Target, the arginyl tRNA synthetase N-terminal domain-containing protein from Rhizobium: MSVKSAALAALASAYKLNGLEAAPSVVRSTKPEFGDLQCNDMMPLAKAAGKTARELAASVATAAHHDVFEDVSVAGPGFLNFRLSNETIAQRRQLCWEIPR

Starting antibody Fv, numbered sequentially along each chain: VH: EVKLVESGPELKKPGETVKISCKASGFTFTDGLINWVKQAPGKGLKWMGWIDAKTGKPTYADDFKGRFAFSLETSASTAYLQINNLKNEDTATYFCARNEDRGDNLEYWGQGTTLTVSS VL: DIVMTQAPATLSVTPGDRVSLSCRASQSVGRQLYWYQQKSHESPRLLLKYASTRESGIPSRFSGSGSGSDFTLTINSVEPEDVGMYYCQNAFSLPLTFGGGTKLEIK

Modelled complex:
């Protein structure tokens, strides 16, 4: 399972728990201090959810759990940041040496 | 040389209005949130809210919904805190604070504006 | 609102001492806990972000630990210039609440 797929799966679960019917999206983080992946969906979803984007982001972050990530944090007006666990980084380095055809 | 410079000390009477400025330099002004923090004499720090420098949208902590208004003058790279109908309890130092971009840490602080409200 | 409780209220120390300042959150903030130093008549200064990451320019004697609701700021060997107030801050959910502070002073 890719890191992106893991983030989307965690977000899909968290969206369901929060009554959100949108497809989740993530992008690669632009700076190391923002983690490895970022979700910017909370700003456009906030109006329908009846919350501020920051409140929605905090609720989603609490529910968006997956072993691949050490941390899911909130920032600014409502960005979600995903940081890979050290275990995941180590496992990915191992798998890079075992390339299937 | 990232810097926030606030306007000078204010001495006011109850019922008056004050407008405190916070001029930013060395930033891309529209990239971030400008926070306001109150510190009453001898007391701790209290977050008042922020204004999004890109959209101009303010967010206020509950205790600061009402007499307090955040605004921007983007052409001057300046944020403003206005306090209407001043009360004695508004006596405090007011800080503006922000970081360089989308983070929540308050990396850069203005020097503080001391407001005294007395009869 | 997340209530941040700091202890002790005042810490009187001798230069060279190793000291620890406690910060507890009423709800989990994950690692979104920041530490600030405020010297007399100055603005606050960011020390640590994400519970343990030193801001650029902060001496290595400052370190942070913890996650969730219990956090510690440690000063390995206190220097006279470290006198001042230390605040923790919730940065997980609005409002961005500060603790009441710990005053560090020299005996």
């Amino acid at each position: 399972m890719s890191v992106k797929s893991a983030a989307l799966a965690a977000l899909a679960s968290a969206y369901k728990l929060n009554g959100l019917e949108a497809a989740p999206s993530v992008v690669r983080s632009t700076k190391p201090e923002f983690g490895d992946l970022q979700c910017n969906d909370m700003m456009p979803l906030a109006k329908a959810a009846g919350k501020t984007a920051r409140e929605l982001a905090a609720s989603v972050a609490t529910a968006a759990h997956h072993d691949v990530f050490e941390d899911v944090s909130v920032a600014g007006p409502g960005f979600l940041n995903f940081r890979l666990s050290n275990e995941t980084i180590a496992q990915r380095r191992q798998l890079c040496w075992e390339i299937p055809r | 040389e990232v810097k926030l410079v606030e306007s000078g000390p204010e001495l006011k009477k109850p019922g008056e209005t004050v407008k405190i400025s916070c001029k930013a330099s060395g930033f891309t002004f529209t990239d971030g949130l400008i926070n306001w923090v109150k510190q009453a004499p001898g007391k701790g720090l209290k977050w008042m809210g922020w204004i999004d420098a890109k959209t101009g949208k303010p967010t206020y902590a509950d205790d600061f919904k009402g007499r307090f208004a955040f605004s921007l003058e983007t052409s001057a790279s300046t944020a403003y805190l206005q306090i209407n109908n001043l009360k004695n309890e508004d006596t405090a130092t007011y800080f503006c604070a922000r970081n360089e971009d989308r983070g929540d840490n308050l990396e850069y602080w203005g020097q503080g504006t001391t407001l005294t409200v007395s009869s | 609102d997340i209530v941040m409780t700091q202890a002790p209220a005042t810490l009187s120390v001798t230069p060279g001492d190793r000291v620890s300042l406690s910060c507890r959150a009423s709800q989990s903030v994950g690692r979104q806990l920041y530490w600030y130093q405020q010297k007399s008549h100055e603005s606050p200064r960011l020390l640590l972000k994400y519970a343990s990451t030193r801001e650029s320019g902060i001496p290595s004697r400052f370190s942070g630990s913890g996650s969730g609701s219990d956090f510690t700021l440690t000063i390995n060997s206190v220097e006279p210039e470290d006198v001042g107030m230390y605040y923790c801050q919730n940065a997980f959910s609005l409002p961005l609440t500060f603790g009441g502070g710990t005053k560090l002073e020299i005996k």

All structures and outcomes here were predicted by computation, and none was checked by experiment.

Round 1 made the heavy-chain swap W50H, replacing a CDR-H2 tryptophan that rested against target G76. The swap was computed to be unfavorable, and the starting Fv remained the working design. The variant could not be placed reliably on the target. Glycine leaves the backbone exposed, and a broad indole probably covered it better than a small, polar ring could.

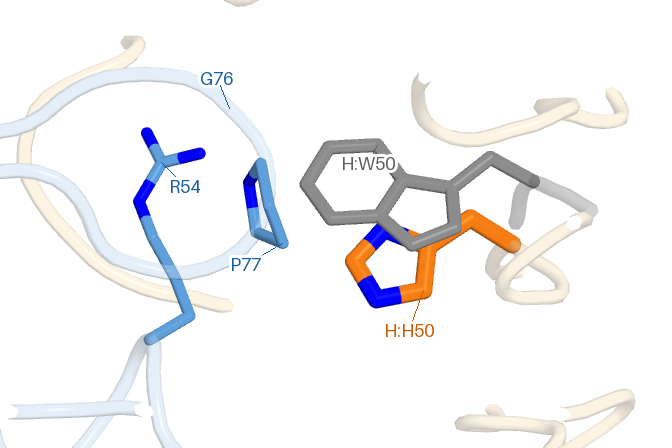
Heavy-chain W50H, with the old side chain in gray, the new one in orange, and target R54, G76 and P77 in blue. Only one of the repeated predictions is pictured each time, with dashes for its possible hydrogen bonds; some don't hold up in repeat predictions, and the text doesn't count them.

Round 2 tried heavy-chain R102V in CDR-H3, where arginine lay against target F79 and shared a backbone hydrogen bond with target G76. This was predicted to be harmful and was dropped. No dependable binding geometry emerged, but short, beta-branched valine may have lacked the reach to meet the target's ring.

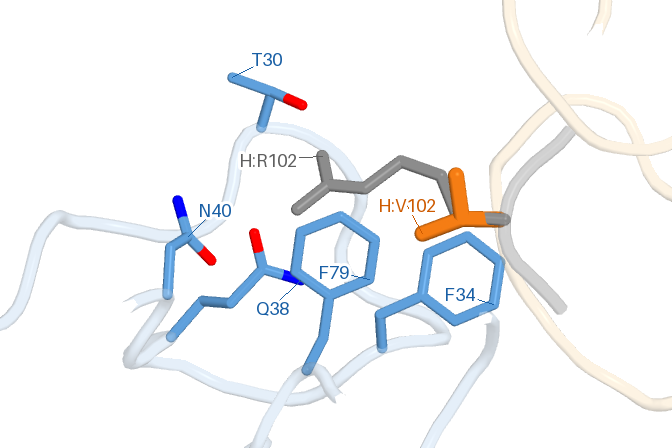
Heavy-chain R102V with target F34, Q38, N40 and F79.

Round 3 combined light-chain R31K, L94Y and L96V. In CDR-L1, R31 formed a salt bridge with target E70 while sitting near the like charge of target R83. In CDR-L3, L94 leaned on target R54 and L96 grazed it. The set was expected to reduce affinity and was discarded. With the complex unresolved, no single swap could be blamed.

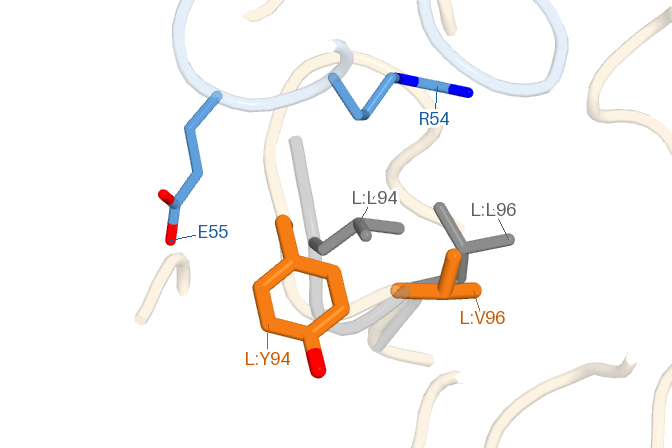
Light-chain L94Y and L96V, overlaid on the earlier pose, with target R54 and E55.

Round 4 joined heavy-chain D104Y to light-chain A91I and L94I. D104, in CDR-H3, made a salt bridge to target R54, touched target A75 and hydrogen-bonded to the backbone of target G76. Both light-chain residues also met that arginine, A91 through a backbone hydrogen bond and L94 by packing. Predicted to be damaging, the combination was set aside. Its placement was uncertain, though extra bulk around target R54 was a plausible cause.

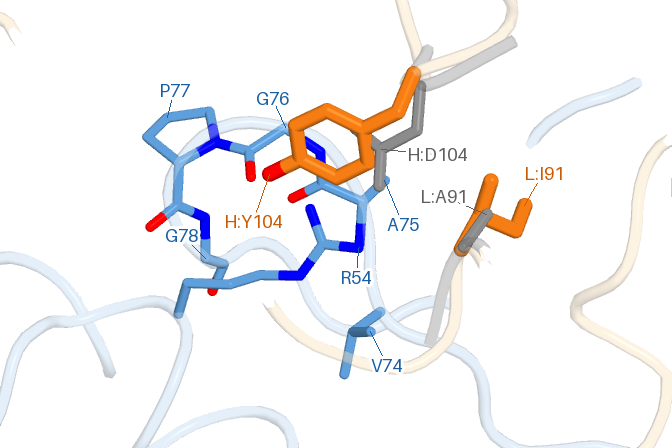
Heavy-chain D104Y and light-chain A91I, overlaid on the earlier pose, with target R54 and V74 through G78.

Round 5 introduced heavy-chain D104K with light-chain F92L and L94F. D104 and L94 both contacted target R54, while F92 in CDR-L3 covered target A58 and V74. The result was computed to be unfavorable, so the working design stood. There was no trustworthy model of the complex. Lysine may have repelled the target's arginine, but its effect was not isolated here.

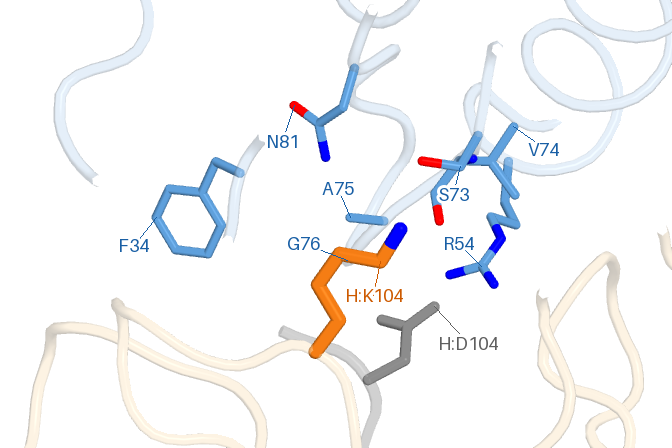
Heavy-chain D104K, overlaid on the earlier pose, with target R54, V74, A75 and G76.

Round 6 tested light-chain S93R, at a CDR-L3 serine that only brushed target A58. The swap was predicted to be helpful and entered the working design. Arginine settled against that helical alanine, suggesting that its long carbon chain supplied packing beyond serine's reach. No new salt bridge appeared.

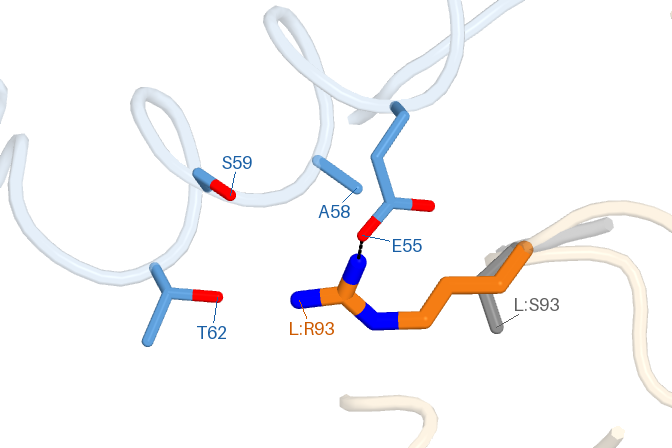
Light-chain S93R with target E55, A58, S59 and T62.

In round 7, light-chain L96G removed a side chain in marginal contact with target R54. It was predicted to be harmless, but brought no gain and was not kept. Glycine made no lasting contact, so the leucine had apparently contributed little.

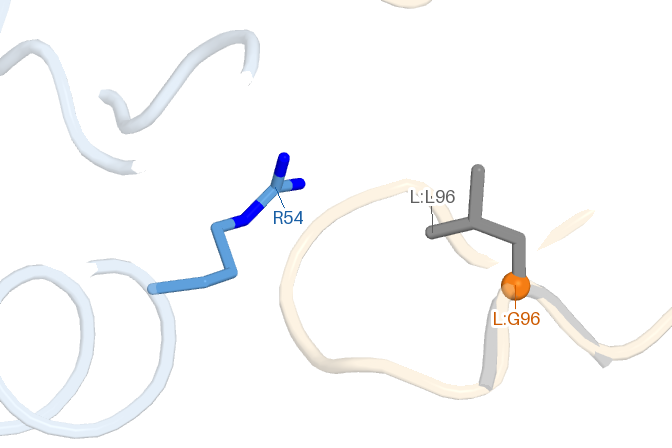
Light-chain L96G with target R54.

Round 8 grouped heavy-chain R102Q with light-chain A91V and F92H. In the working design, R102 lay on target F79, the backbones of A91 and F92 hydrogen-bonded to target R54, and F92 covered target A58 and V74. The group was computed to be neutral and was not adopted.

Glutamine reached target F34 and F79 and valine kept the backbone bond, but histidine merely skimmed target R54. Elsewhere, heavy-chain L33 and W50 gained packing against target P77 and R54, respectively, and light-chain Y50 against target E33, while light-chain Q32 lost its packing with target V74. These gains and losses may have cancelled.

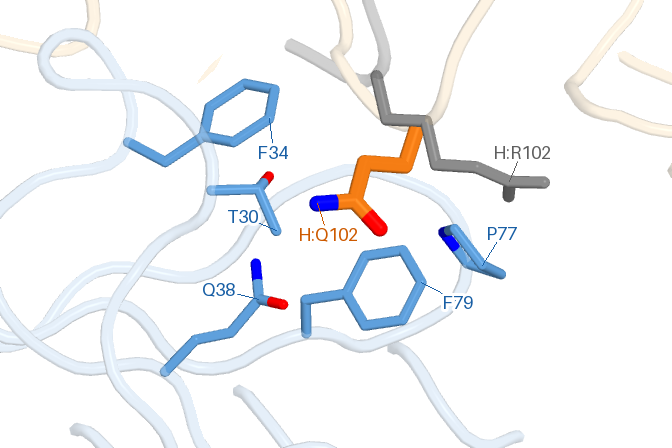
Heavy-chain R102Q with target F34, Q38, P77 and F79.

Round 9 made heavy-chain R102I and light-chain F92I and L94Y, replacing the side chains against target F79, target A58 and V74, and target R54, respectively. Affinity was expected to fall sharply, and the variant was dropped. It had no well-defined bound position. Isoleucine at heavy-chain 102 may have shared valine's drawback, although either light-chain swap could also have contributed.

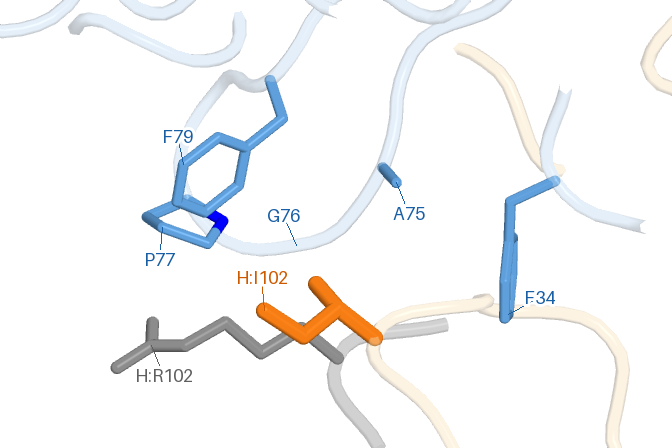
Heavy-chain R102I with target F34, G76, P77 and F79.

Round 10 tried light-chain F92Y alone, adding a hydroxyl to the ring that covered target A58 and V74. This was predicted to be severely damaging and was rejected. The new contacts could not be established, but a longer, polar-tipped ring might have fitted poorly on that nonpolar patch.

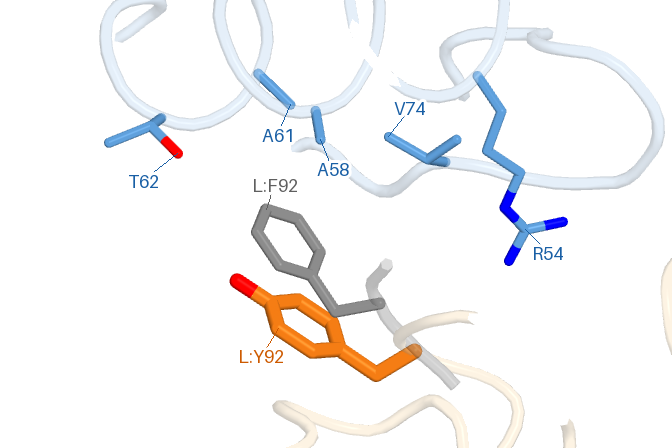
Light-chain F92Y with target R54, A58, A61, T62 and V74.

Round 11 combined heavy-chain W50N and D101W with light-chain L96Q. W50 covered target G76, and L96 grazed target R54. D101, in CDR-H3, formed a salt bridge with target K31 and touched target F34, but sat near the negative charge of target E33. The set was computed to be unfavorable and was left out. The new tryptophan lay against target K31 and F34, whereas asparagine and glutamine found no stable partners. Losing heavy-chain W50 may have mattered, as in round 1.

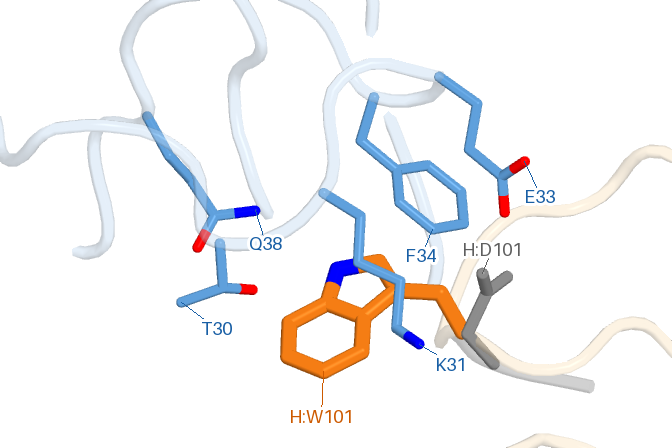
Heavy-chain D101W with target K31, E33 and F34.

Round 12 made light-chain Y50W in CDR-L2, where tyrosine had no persistent contact with the target. Affinity was expected to stay about level, and tyrosine was retained. Tryptophan reached target S73, but light-chain R31 lost its salt bridge to target E70, perhaps an even trade.

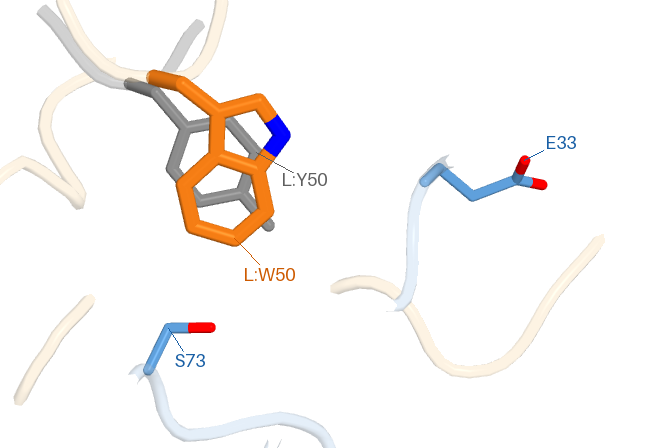
Light-chain Y50W with target E33 and S73.

Round 13 isolated heavy-chain D104K, reversing the charge of the residue that engaged target R54, A75 and the G76 backbone. It was predicted to be very harmful and was discarded. Although no reliable complex was obtained, placing a positive charge beside target R54 was the likeliest explanation.

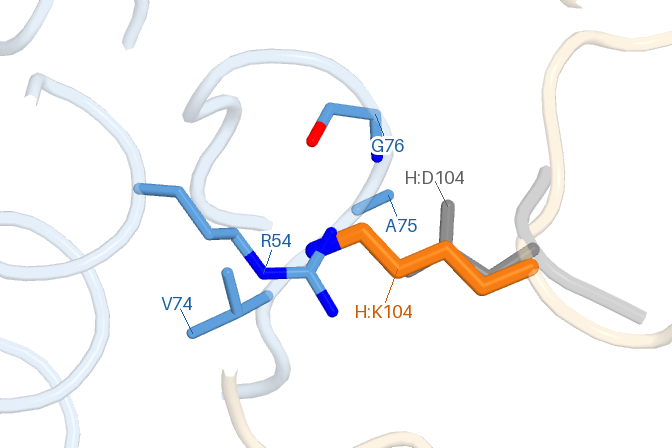
Heavy-chain D104K, superimposed on the earlier pose, with target R54, V74, A75 and G76.

Round 14 put heavy-chain D101Y and D104N together with light-chain R93S. The aspartates had formed salt bridges with target K31 and R54, respectively, and R93 had rested on target A58. The combination was predicted to be tolerated, with no net benefit, and the working design stayed as it was.

Tyrosine lay against target P77 and F79, while neighboring heavy-chain E100 took over the contacts with target K31 and F34, along with the proximity to target E33. Asparagine touched target A75 and hydrogen-bonded to the backbone of target V74. Serine just grazed target R54, and light-chain Q32 and F92 lost some packing. A gain at one position could therefore have masked a loss at another.

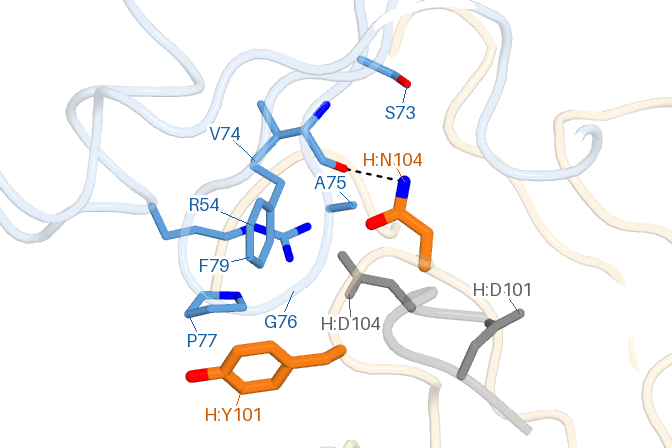
Heavy-chain D104N and D101Y with target R54, V74, A75, P77 and F79.

Round 15 tested heavy-chain D101M alone, again replacing the aspartate beside target K31, E33 and F34. This swap was expected to enhance affinity greatly and was carried into the working design. Methionine nestled against target P77 and F79. Heavy-chain E100 picked up the salt bridge to target K31, and both it and heavy-chain R102 met target F34. A flexible, nonpolar side chain probably suited the proline and phenylalanine rings, while the adjacent acid preserved the charge pairing. The gain came even though heavy-chain D104 lost its bonds to target R54 and G76.

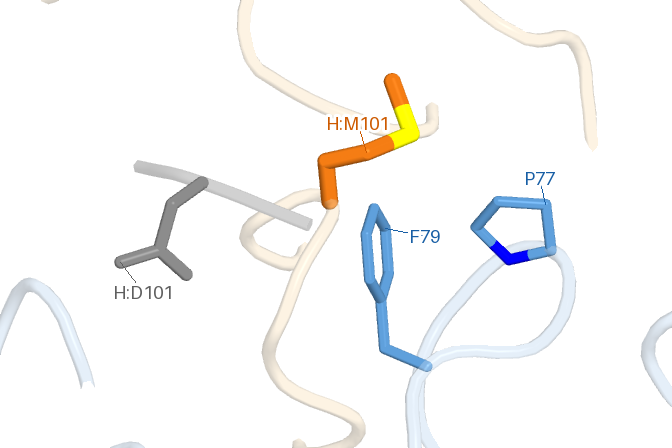
Heavy-chain D101M, with the old binder overlaid on the new pose, beside target P77 and F79.

Round 16 made heavy-chain G103N and light-chain G30F and L96F. G103, in CDR-H3, lightly touched target F34, A75 and G76. G30, in CDR-L1, had no regular partner, and L96 skimmed target R54. Together the swaps were predicted to be advantageous, and all joined the working design.

Asparagine pressed against target F34 and light-chain F30 reached target T62 and H65, while light-chain F96 remained peripheral. Heavy-chain R102 gained a hydrogen bond to target N40, and heavy-chain D104 recovered its bonds to target R54 and G76, although light-chain Y50 lost contact with target R83. Replacing the glycines may have widened the interface or steadied the loops, but no swap could be credited individually.

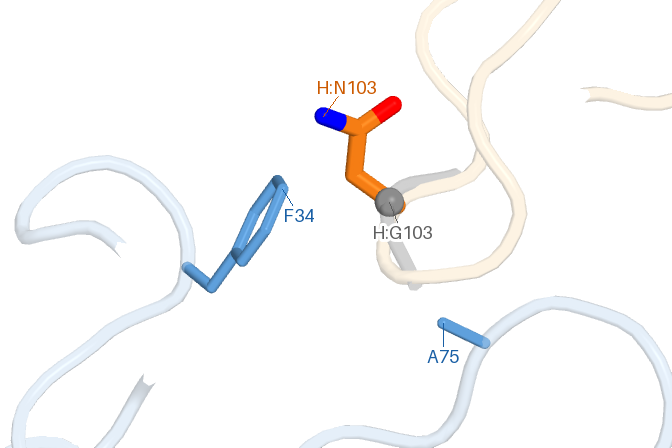
Heavy-chain G103N with target F34 and A75.

Round 17 applied light-chain F92Y to this new background, where phenylalanine still covered target A58 and V74 and its backbone bonded to target R54. The swap was computed to be unfavorable and was not kept. Tyrosine preserved that bond, touched target A61 and V74, and hydrogen-bonded to target T62 and the backbone at A58 and T62. Meanwhile, light-chain Y50 lost its packing against target D71 and S73. The added bonds perhaps failed to repay that loss and the cost of burying a hydroxyl.

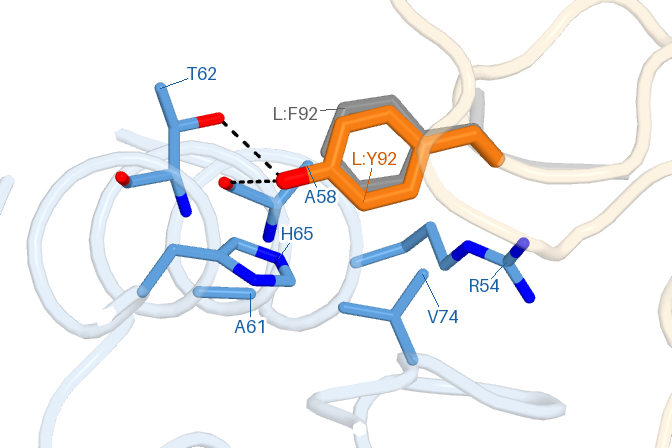
Light-chain F92Y with target R54, A58, A61, T62, H65 and V74.

Round 18 tried light-chain Q32F in CDR-L1, where glutamine lay along target S73 and V74 and hydrogen-bonded to the latter's backbone. It was expected to reduce affinity markedly and was rejected. Phenylalanine held only target S73. Light-chain Y50, F92 and R93 lost packing with target D71, V74 and A58, respectively, although light-chain F96 gained some with target R54. The ring could not bond to the strand as the amide had, and its bulk probably unsettled its neighbors.

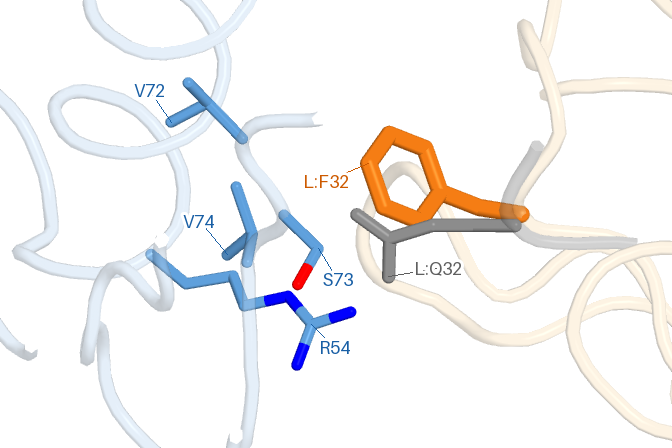
Light-chain Q32F with target R54, V72, S73 and V74.

The best design overall was the working design from round 16, carrying heavy-chain D101M and G103N and light-chain G30F, S93R and L96F. It was computed to be far more favorable than the starting Fv, and its interface was modelled with confidence.

Final sequence: VH: EVKLVESGPELKKPGETVKISCKASGFTFTDGLINWVKQAPGKGLKWMGWIDAKTGKPTYADDFKGRFAFSLETSASTAYLQINNLKNEDTATYFCARNEMRNDNLEYWGQGTTLTVSS VL: DIVMTQAPATLSVTPGDRVSLSCRASQSVFRQLYWYQQKSHESPRLLLKYASTRESGIPSRFSGSGSGSDFTLTINSVEPEDVGMYYCQNAFRLPFTFGGGTKLEIK

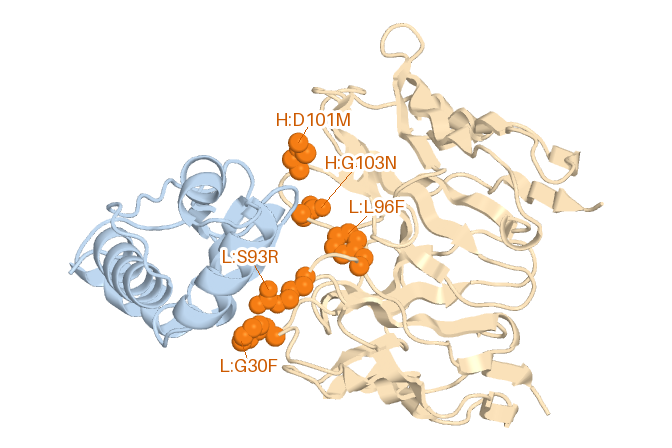
The whole final complex, with the target in pale blue, the binder in pale orange, and side chains that differ from the start as orange spheres.

On the heavy chain, the predictions favored a CDR-H3 that packed around target F34 and F79. Methionine at 101 gave the largest gain from a single swap, though it had no steady contact in the final model and may have acted partly by repositioning its neighbors. Position 102 seemed to need a long side chain, such as arginine or glutamine, and position 50 the broad tryptophan over target G76. Aspartate at 104 suited target R54, although its salt bridge appeared dispensable and avoiding a positive charge there seemed to matter more.

On the light chain, the predictions favored glutamine at 32 for the backbone of target V74, phenylalanine at 92 for the nonpolar patch at target A58 and V74, and arginine at 93 for its reach along the helix. R31 paired with target E70, while A91 and L94 flanked target R54, though none of these was tested alone. Light-chain F30 and F96 and heavy-chain N103 were supported only as a group. The clearest things to avoid were histidine at heavy-chain 50, beta-branching at heavy-chain 102, lysine at heavy-chain 104, phenylalanine at light-chain 32, and tyrosine at light-chain 92, even when it offered extra hydrogen bonds.